A Minibinder for a GatB/YqeY Domain-Containing Protein

The target, a GatB/YqeY domain-containing protein from Bradymonadales, or possibly one domain of it: MASIFERIQDETKDAMRARDTERATALRMLTSALKNKQIDLRRELTDEDAIDVLSTEAKKRREASEAYRTGGRDELADKEERELHLVEKYLPQQLTDAEASAIVAEAITESGAESRRDMGKVMAVVMPRLKGRYDGSKVKDLVMAKLD

The starting binder, 76 residues long: SKEEKKEKKFEKLKKKIEKEMELIKEEYPDVLSPEVVELLKKQALEQARKEVGHPDFFYPQLDFVNKIVVKFLIEQ

The predicted pose of the binder on its target:
């Protein structure tokens, strides 16, 4: 079974064979980010490592798209969104806010958390379940909304 | 000064370009001879000079570098 990194490398080759310059360029950007992470870690990447890198790349493109929209640069925002969708192909299926809230609720019950003092217990249970599937910066807010 | 800020941005970008070109050279050694790598790097640095002064140069930091390389590889 091919790793996420191997799949991206294979898809880059396919994009070049198809002369799909935009897709090949975007895939090369992901390859560069993954190679840099591998150098930093000084070991082969696991799929978990790749998910961390790609989640960061997705967040960057999401933020860039929002900034371009606010600035009235819709063409540039559209490009960032196309690249975001490309990155998301390699991430676990993304959760809606409703789906993430449900998983948070389950984690609260399973952890036995009763108050915001138990935030760490809840986060320890929920974060592995949401990793790569939901914006990590929003998870704490979902937990806070459900705890007193 | 305005010119000093542009030069600092260019120097940061130049370092990133040089690092990226080293990674690309290792990835495609049979197609990217040392001479071709130098040519593509010079093209990337020329474009970098144009990019650092452009108002849209905020998020796609190395996109133009990879585009230059991909265009060359596709045309081979």
């Amino acid at each position: 079974m091919a790793s996420i990194f191997e799949r991206i490398q294979d898809e880059t080759k396919d994009a070049m064979r198809a002369r799909d310059t935009e897709r090949a360029t975007a895939l090369r950007m992901l390859t560069s980010a993954l190679k840099n992470k591998q150098i930093d870690l000084r070991r082969e990447l696991t799929d978990e490592d790749a998910i961390d890198v790609l989640s960061t790349e997705a967040k960057k493109r999401r933020e860039a798209s929002e900034a371009y929209r606010t600035g009235g640069r819709d063409e540039l925002a559209d490009k960032e969104e196309r690249e975001l969708h490309l990155v998301e192909k390699y991430l676990p299926q993304q959760l809606t806010d409703a789906e993430a809230s449900a998983i948070v609720a389950e984690a609260i019950t399973e952890s036995g958390a009763e108050s915001r003092r138990d935030m760490g217990k809840v986060m320890a249970v929920v974060m592995p379940r949401l990793k790569g599937r939901y914006d990590g910066s929003k998870v704490k807010d979902l937990v806070m909304a459900k705890l007193d | 000064s305005k010119e000093e800020k542009k030069e600092k941005k260019f120097e940061k970008l130049k370092k990133k370009i040089e690092k990226e070109m080293e990674l690309i050279k290792e990835e495609y050694p049979d197609v990217l001879s040392p001479e071709v790598v130098e040519l593509l790097k010079k093209q990337a640095l020329e474009q970098a000079r144009k990019e650092v002064g452009h108002p849209d140069f905020f998020y796609p930091q190395l996109d133009f570098v990879n585009k230059i390389v991909v265009k060359f590889l596709i045309e081979q």

The site is mostly helical, with basic side chains such as Arg28, Lys35 and Lys79 alongside the nonpolar Met16 and Met29. The binder meets it with helix 1, helix 3 and the loop leading into helix 3. All structures and binding effects here are model predictions, and experiments might show something different. Each variant is built on the reference, our best design so far, and compared with it. Substitutions are always in the binder.

1. We begin with lysine 19 to tyrosine, tyrosine 28 to phenylalanine and aspartate 56 to glutamine. The first two residues only graze the target, while Asp56 pairs with its Arg73 and rests on its Leu76. The predicted effect is negative. No reliable pose emerges; removing the charge at 56 may contribute, but we cannot separate the three changes.

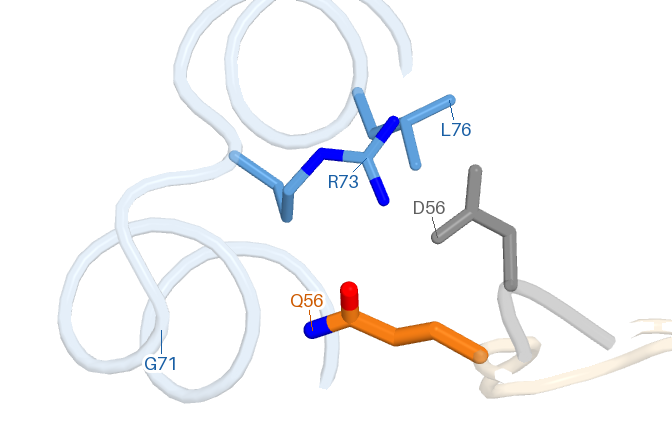
Aspartate 56 to glutamine, overlaid on the earlier pose near target Arg73 and Leu76, with the old side chain gray, the new one orange and target residues blue. Dashes in these pictures mark polar contacts in a single prediction; some don't hold up in repeat predictions, and the text doesn't count them.

2. Next is leucine 23 to lysine, where helix 1 brushes target Ser32, Asn36 and Ile39. This has a negative predicted effect. The model cannot place the binder with confidence, perhaps because a positive charge sits poorly near the target's Arg28 and Lys35.

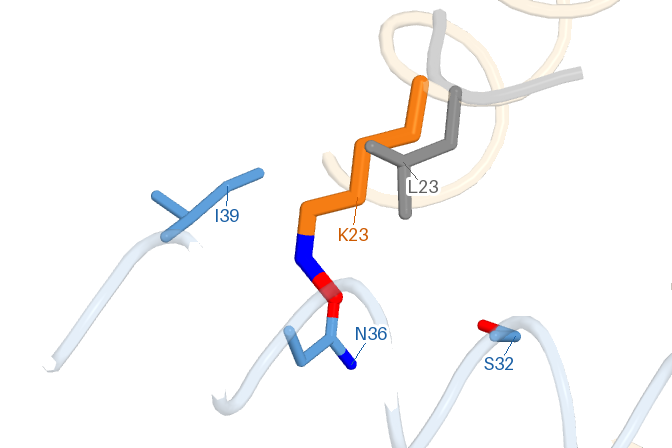
Leucine 23 to lysine, with target Ser32, Asn36 and Ile39.

3. In the loop, we take tyrosine 59 to tryptophan. The tyrosine lies against target Ala64 and Ala67. The predicted effect is about neutral, and the reference stays. Tryptophan holds no lasting contact, which suggests that the tyrosine's packing contributes little.

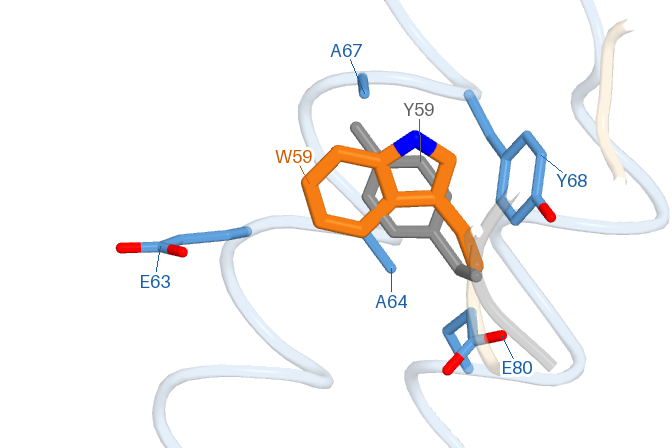
Tyrosine 59 to tryptophan, with target Ala64, Ala67 and Tyr68.

4. Now consider isoleucine 74 to valine, in helix 3. Ile74 nestles against target Met16, Arg19 and Thr21, and a backbone hydrogen bond links it to Arg19. Here the predicted effect is negative. Valine keeps everything except the Thr21 contact, so the missing carbon probably helps fill this spot.

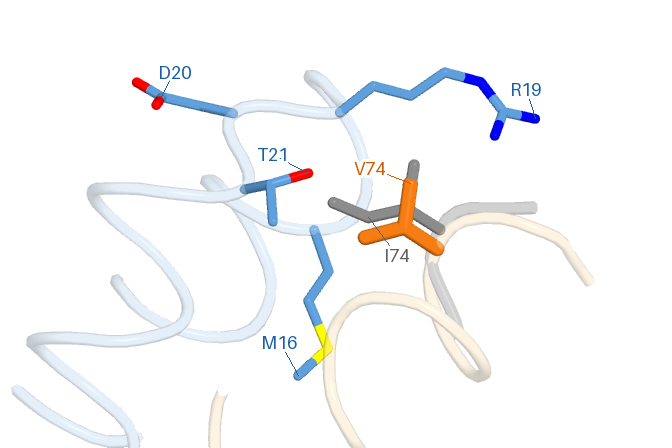
Isoleucine 74 to valine, with target Met16, Arg19 and Thr21.

5. This variant combines glutamate 20 to aspartate, asparagine 66 to aspartate and isoleucine 74 to threonine. Glu20 bonds to target Arg28 and Ser32, Asn66 hydrogen-bonds to and leans on Arg28, and Ile74 sits as before. Together, their predicted effect is negative. The shorter Asp20 loses both partners, though Asp66 picks them up, and Thr74 trades packing against Thr21 for a hydrogen bond. The new polar bonds apparently fail to repay the losses.

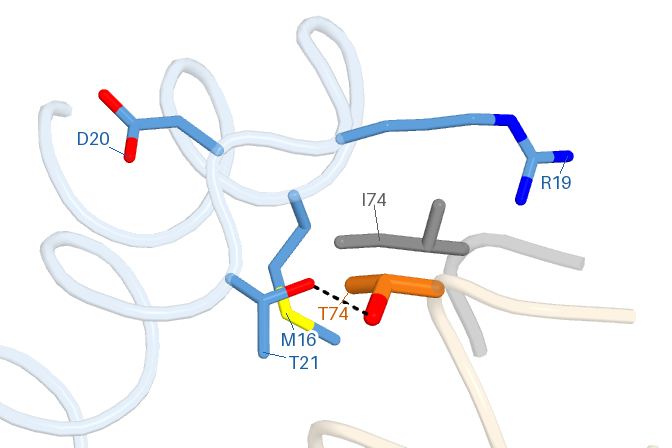
Isoleucine 74 to threonine, with target Met16, Arg19 and Thr21.

6. With isoleucine 74 to glycine, we remove the side chain lying against target Met16, Arg19 and Thr21. The predicted effect is strongly negative, and the pose becomes uncertain. Glycine offers no side-chain packing and tends to loosen helices, and either could matter.

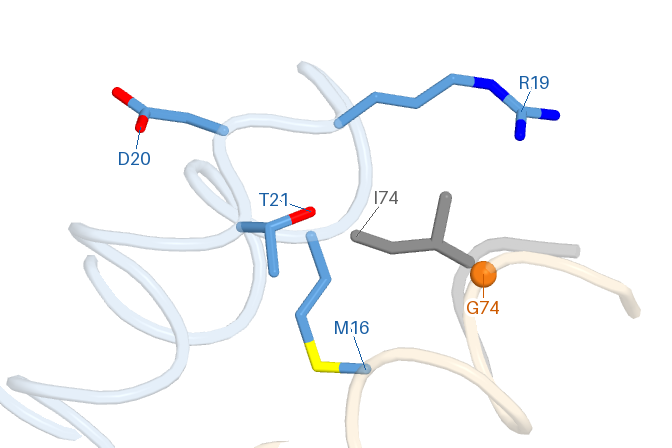
Isoleucine 74 to glycine, with target Met16, Arg19 and Thr21.

7. Back in helix 1, we try leucine 23 to tryptophan, at the light contact with target Ser32, Asn36 and Ile39. The predicted effect comes out negative. The ring reaches target Arg28, Thr31 and Lys35, but the binder's Asp56 leaves target Leu76. The bulk may shift how the binder sits.

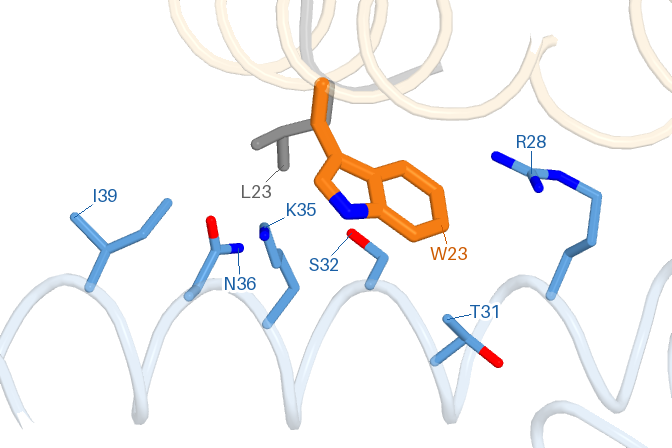
Leucine 23 to tryptophan, with target Arg28, Thr31, Ser32 and Lys35.

8. Here we pair lysine 71 to glutamate with phenylalanine 72 to tyrosine. Lys71 skims target Thr21, and Phe72 has no persistent partner on the target. The predicted effect is positive, and this becomes the reference. Neither position gains a contact, but the binder's Glu75 now forms a salt bridge with target Arg19. The charge reversal may suit this basic neighborhood, although neither substitution is tested alone.

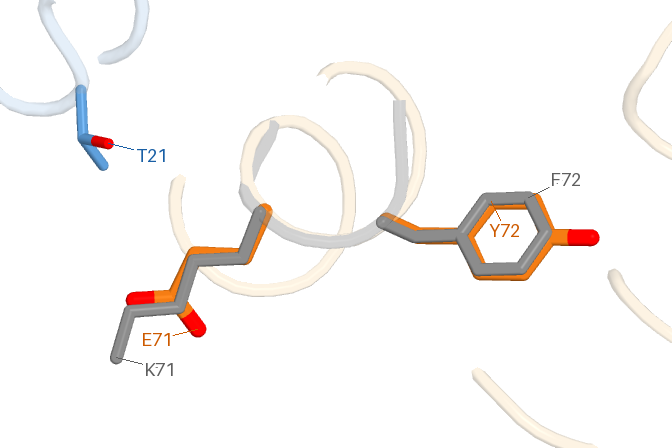
Lysine 71 to glutamate and phenylalanine 72 to tyrosine, with target Thr21.

9. We then make proline 29 to lysine, aspartate 63 to glutamate and valine 70 to methionine. Pro29 has no stable target contact. Asp63 touches target Met29 and pairs with Lys79, close to the like-charged Glu83, while Val70 covers target Thr21, Ala24 and Arg28. We get a positive predicted effect and carry all three forward. Lys29 stays out of contact, Glu63 keeps the salt bridge, and Met70 exchanges Thr21 for Met16. That nonpolar contact may help, but the credit belongs to the group.

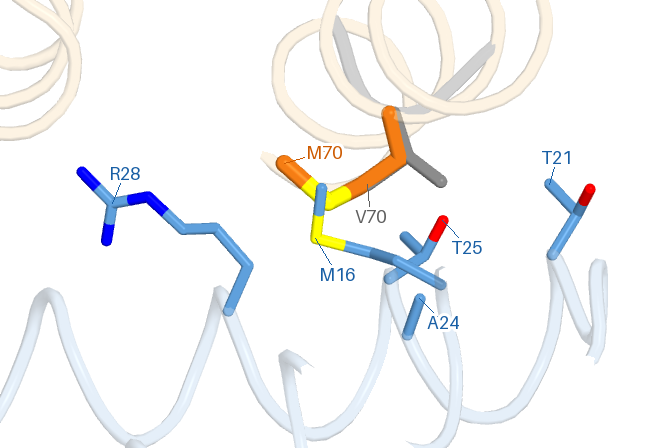
Valine 70 to methionine, with target Met16, Thr21, Ala24 and Arg28.

10. Next comes tyrosine 59 to lysine; in the current reference, this tyrosine has no steady hold on the target. The predicted effect is positive, so lysine joins the reference. It merely grazes target Tyr68, and the contacts do not explain the gain.

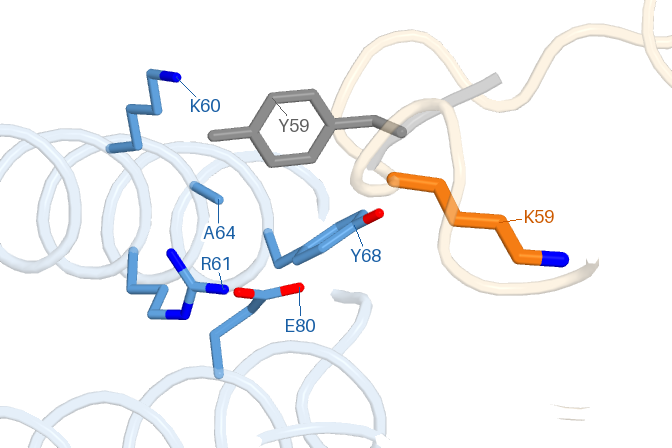
Tyrosine 59 to lysine, with target Ala64, Tyr68 and Glu80.

11. Now we combine leucine 62 to valine with glutamate 63 to methionine. Leu62 rests on target Met29, and Glu63 pairs with target Lys79. Their predicted effect is sharply negative. Val62 still touches Met29, and Met63 settles against target Thr25 and Met29. The lost salt bridge is a plausible cause, though the smaller valine may share the blame.

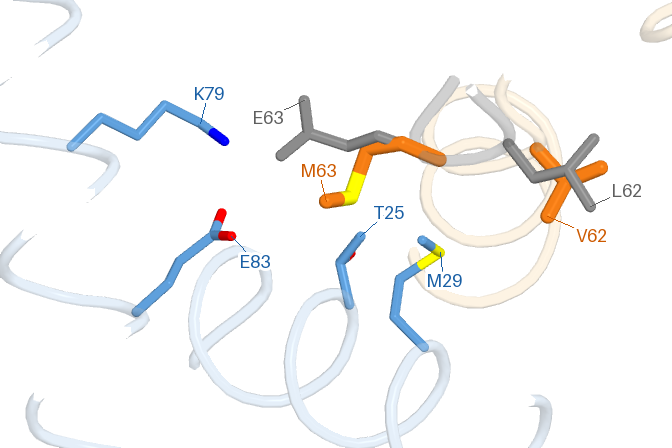
Glutamate 63 to methionine and leucine 62 to valine, with target Thr25, Met29 and Lys79.

12. Glutamate 63 to glutamine, on its own, keeps the shape but removes the charge facing target Lys79 and Glu83. For this variant the predicted effect is negative. Gln63 hydrogen-bonds to both and touches target Thr25, while the binder's Glu20 loses its salt bridge to target Arg28. The charge at 63 seems worth having despite nearby Glu83.

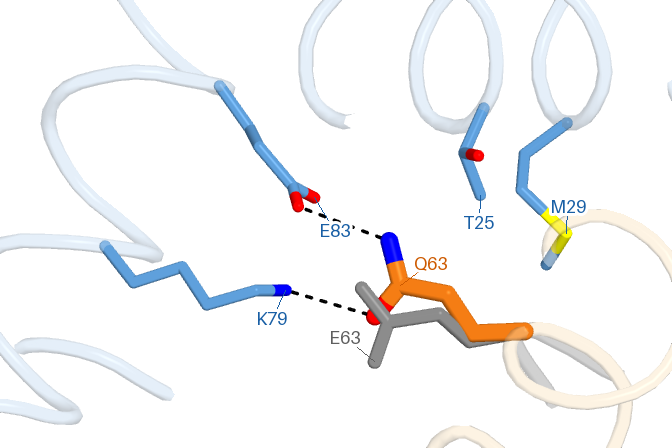
Glutamate 63 to glutamine, with target Thr25, Lys79 and Glu83.

13. We turn to tyrosine 28 to asparagine, glutamate 63 to aspartate and glutamate 71 to aspartate. The binder's Tyr28 lightly meets target Thr12, Met16 and Arg28, Glu63 pairs with target Lys79, and Glu71 skims target Thr21. The predicted effect is large and negative. Asn28 falls out of contact and Asp71 changes little. Asp63 misses Lys79 and lies near the target's acidic Glu80 and Glu83. Aspartate made that bridge in earlier designs, so length alone is probably not the explanation.

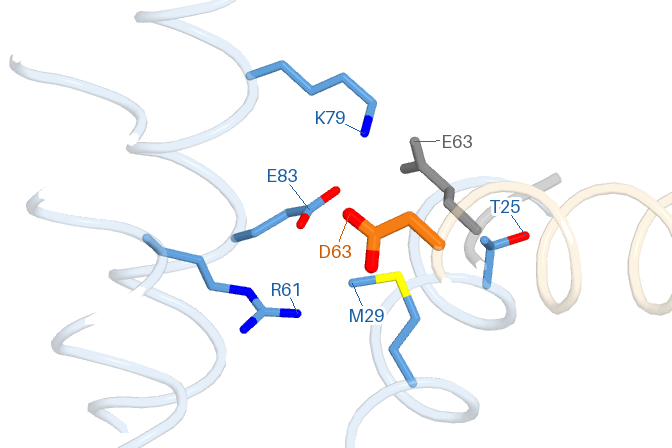
Glutamate 63 to aspartate, with target Met29, Lys79 and Glu83.

14. Take isoleucine 24 to leucine with lysine 59 to serine. The old residues make only glancing contact with target Arg28 and Tyr68, respectively. The pair's predicted effect is negative. Yet Leu24 packs against Arg28, and Ser59 both touches and hydrogen-bonds to Tyr68, so the contacts leave this result unexplained.

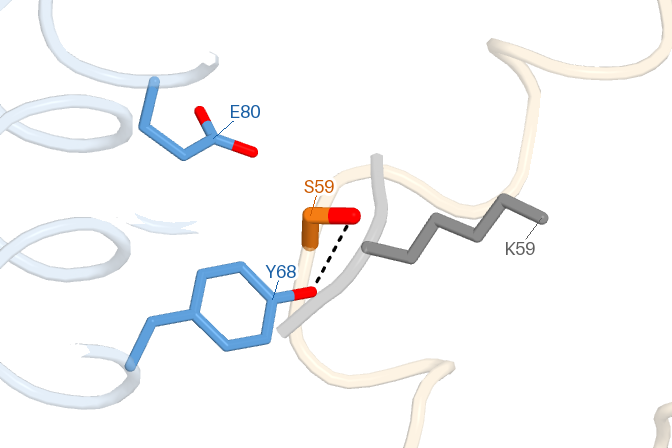
Lysine 59 to serine, with target Tyr68 and Glu80.

15. We revisit leucine 23 to lysine in the current reference, where the leucine brushes target Arg28, Ser32, Lys35, Asn36 and Ile39. The predicted effect is strongly negative. Lysine hydrogen-bonds to Ser32 and Asn36, but bringing its charge near Arg28 and Lys35 probably costs more than those bonds return.

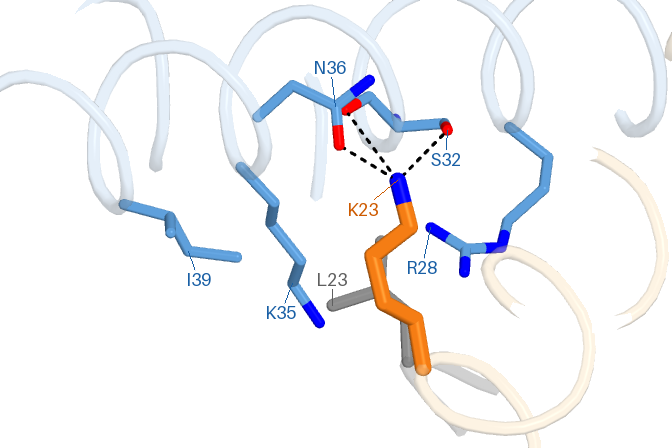
Leucine 23 to lysine, with target Arg28, Ser32, Lys35 and Asn36.

16. Here we make leucine 23 to valine, lysine 67 to histidine and glutamate 75 to serine. Leu23 sits as just described, Lys67 grazes target Thr25, and Glu75 now only grazes target Arg19. We see a large negative predicted effect. Val23 retains just faint contact with target Arg28 and Lys35, and the other two remain marginal. A poorer fit at 23 or the lost charge near Arg19 could be responsible.

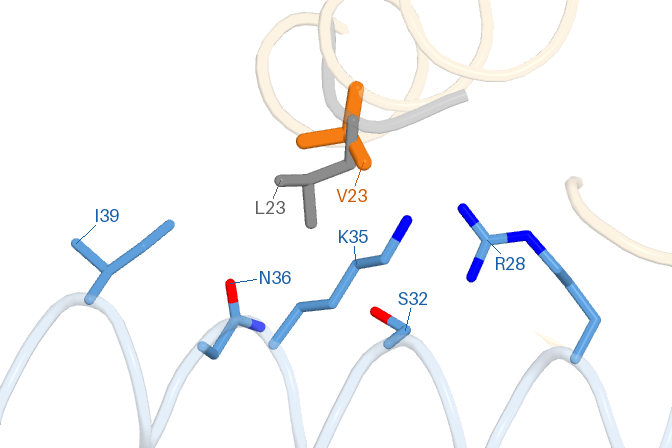
Leucine 23 to valine, with target Arg28, Ser32, Lys35 and Ile39.

The best design overall is variant 10, carrying Lys29, Lys59, Glu63, Met70, Glu71 and Tyr72. Its interface is modelled with confidence, and its predicted binding is far better than at the start.

Its sequence is: SKEEKKEKKFEKLKKKIEKEMELIKEEYKDVLSPEVVELLKKQALEQARKEVGHPDFFKPQLEFVNKIVMEYLIEQ

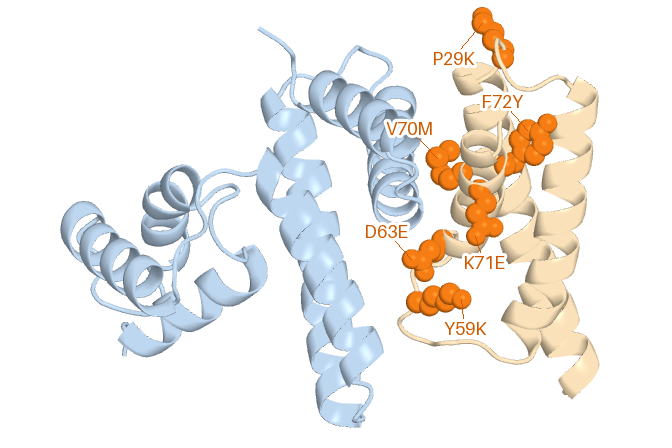
The final complex, with the target pale blue, the binder pale orange and side chains that differ from the start as orange spheres.

So what does this target want? The predictions favor acidic binder residues facing its basic ones: Glu20 and Glu27 at target Arg28, Glu27 also at Lys35, and Glu63 at Lys79. They favor substantial nonpolar side chains around target Met16, supplied by Met70, Leu73 and especially Ile74. The binder's Leu62 and Asn66 cover target Met29, while its Asp56 and Phe58 meet target Tyr68.

At the edges, the predictions prefer leucine at binder position 23 and lysine over tyrosine at 59, although both touch only lightly. They argue against shrinking Ile74, neutralizing Glu63, or putting positive charge or a bulky ring at 23. And they caution against judging by new contacts alone, since several variants add packing or hydrogen bonds and are still predicted to bind less well.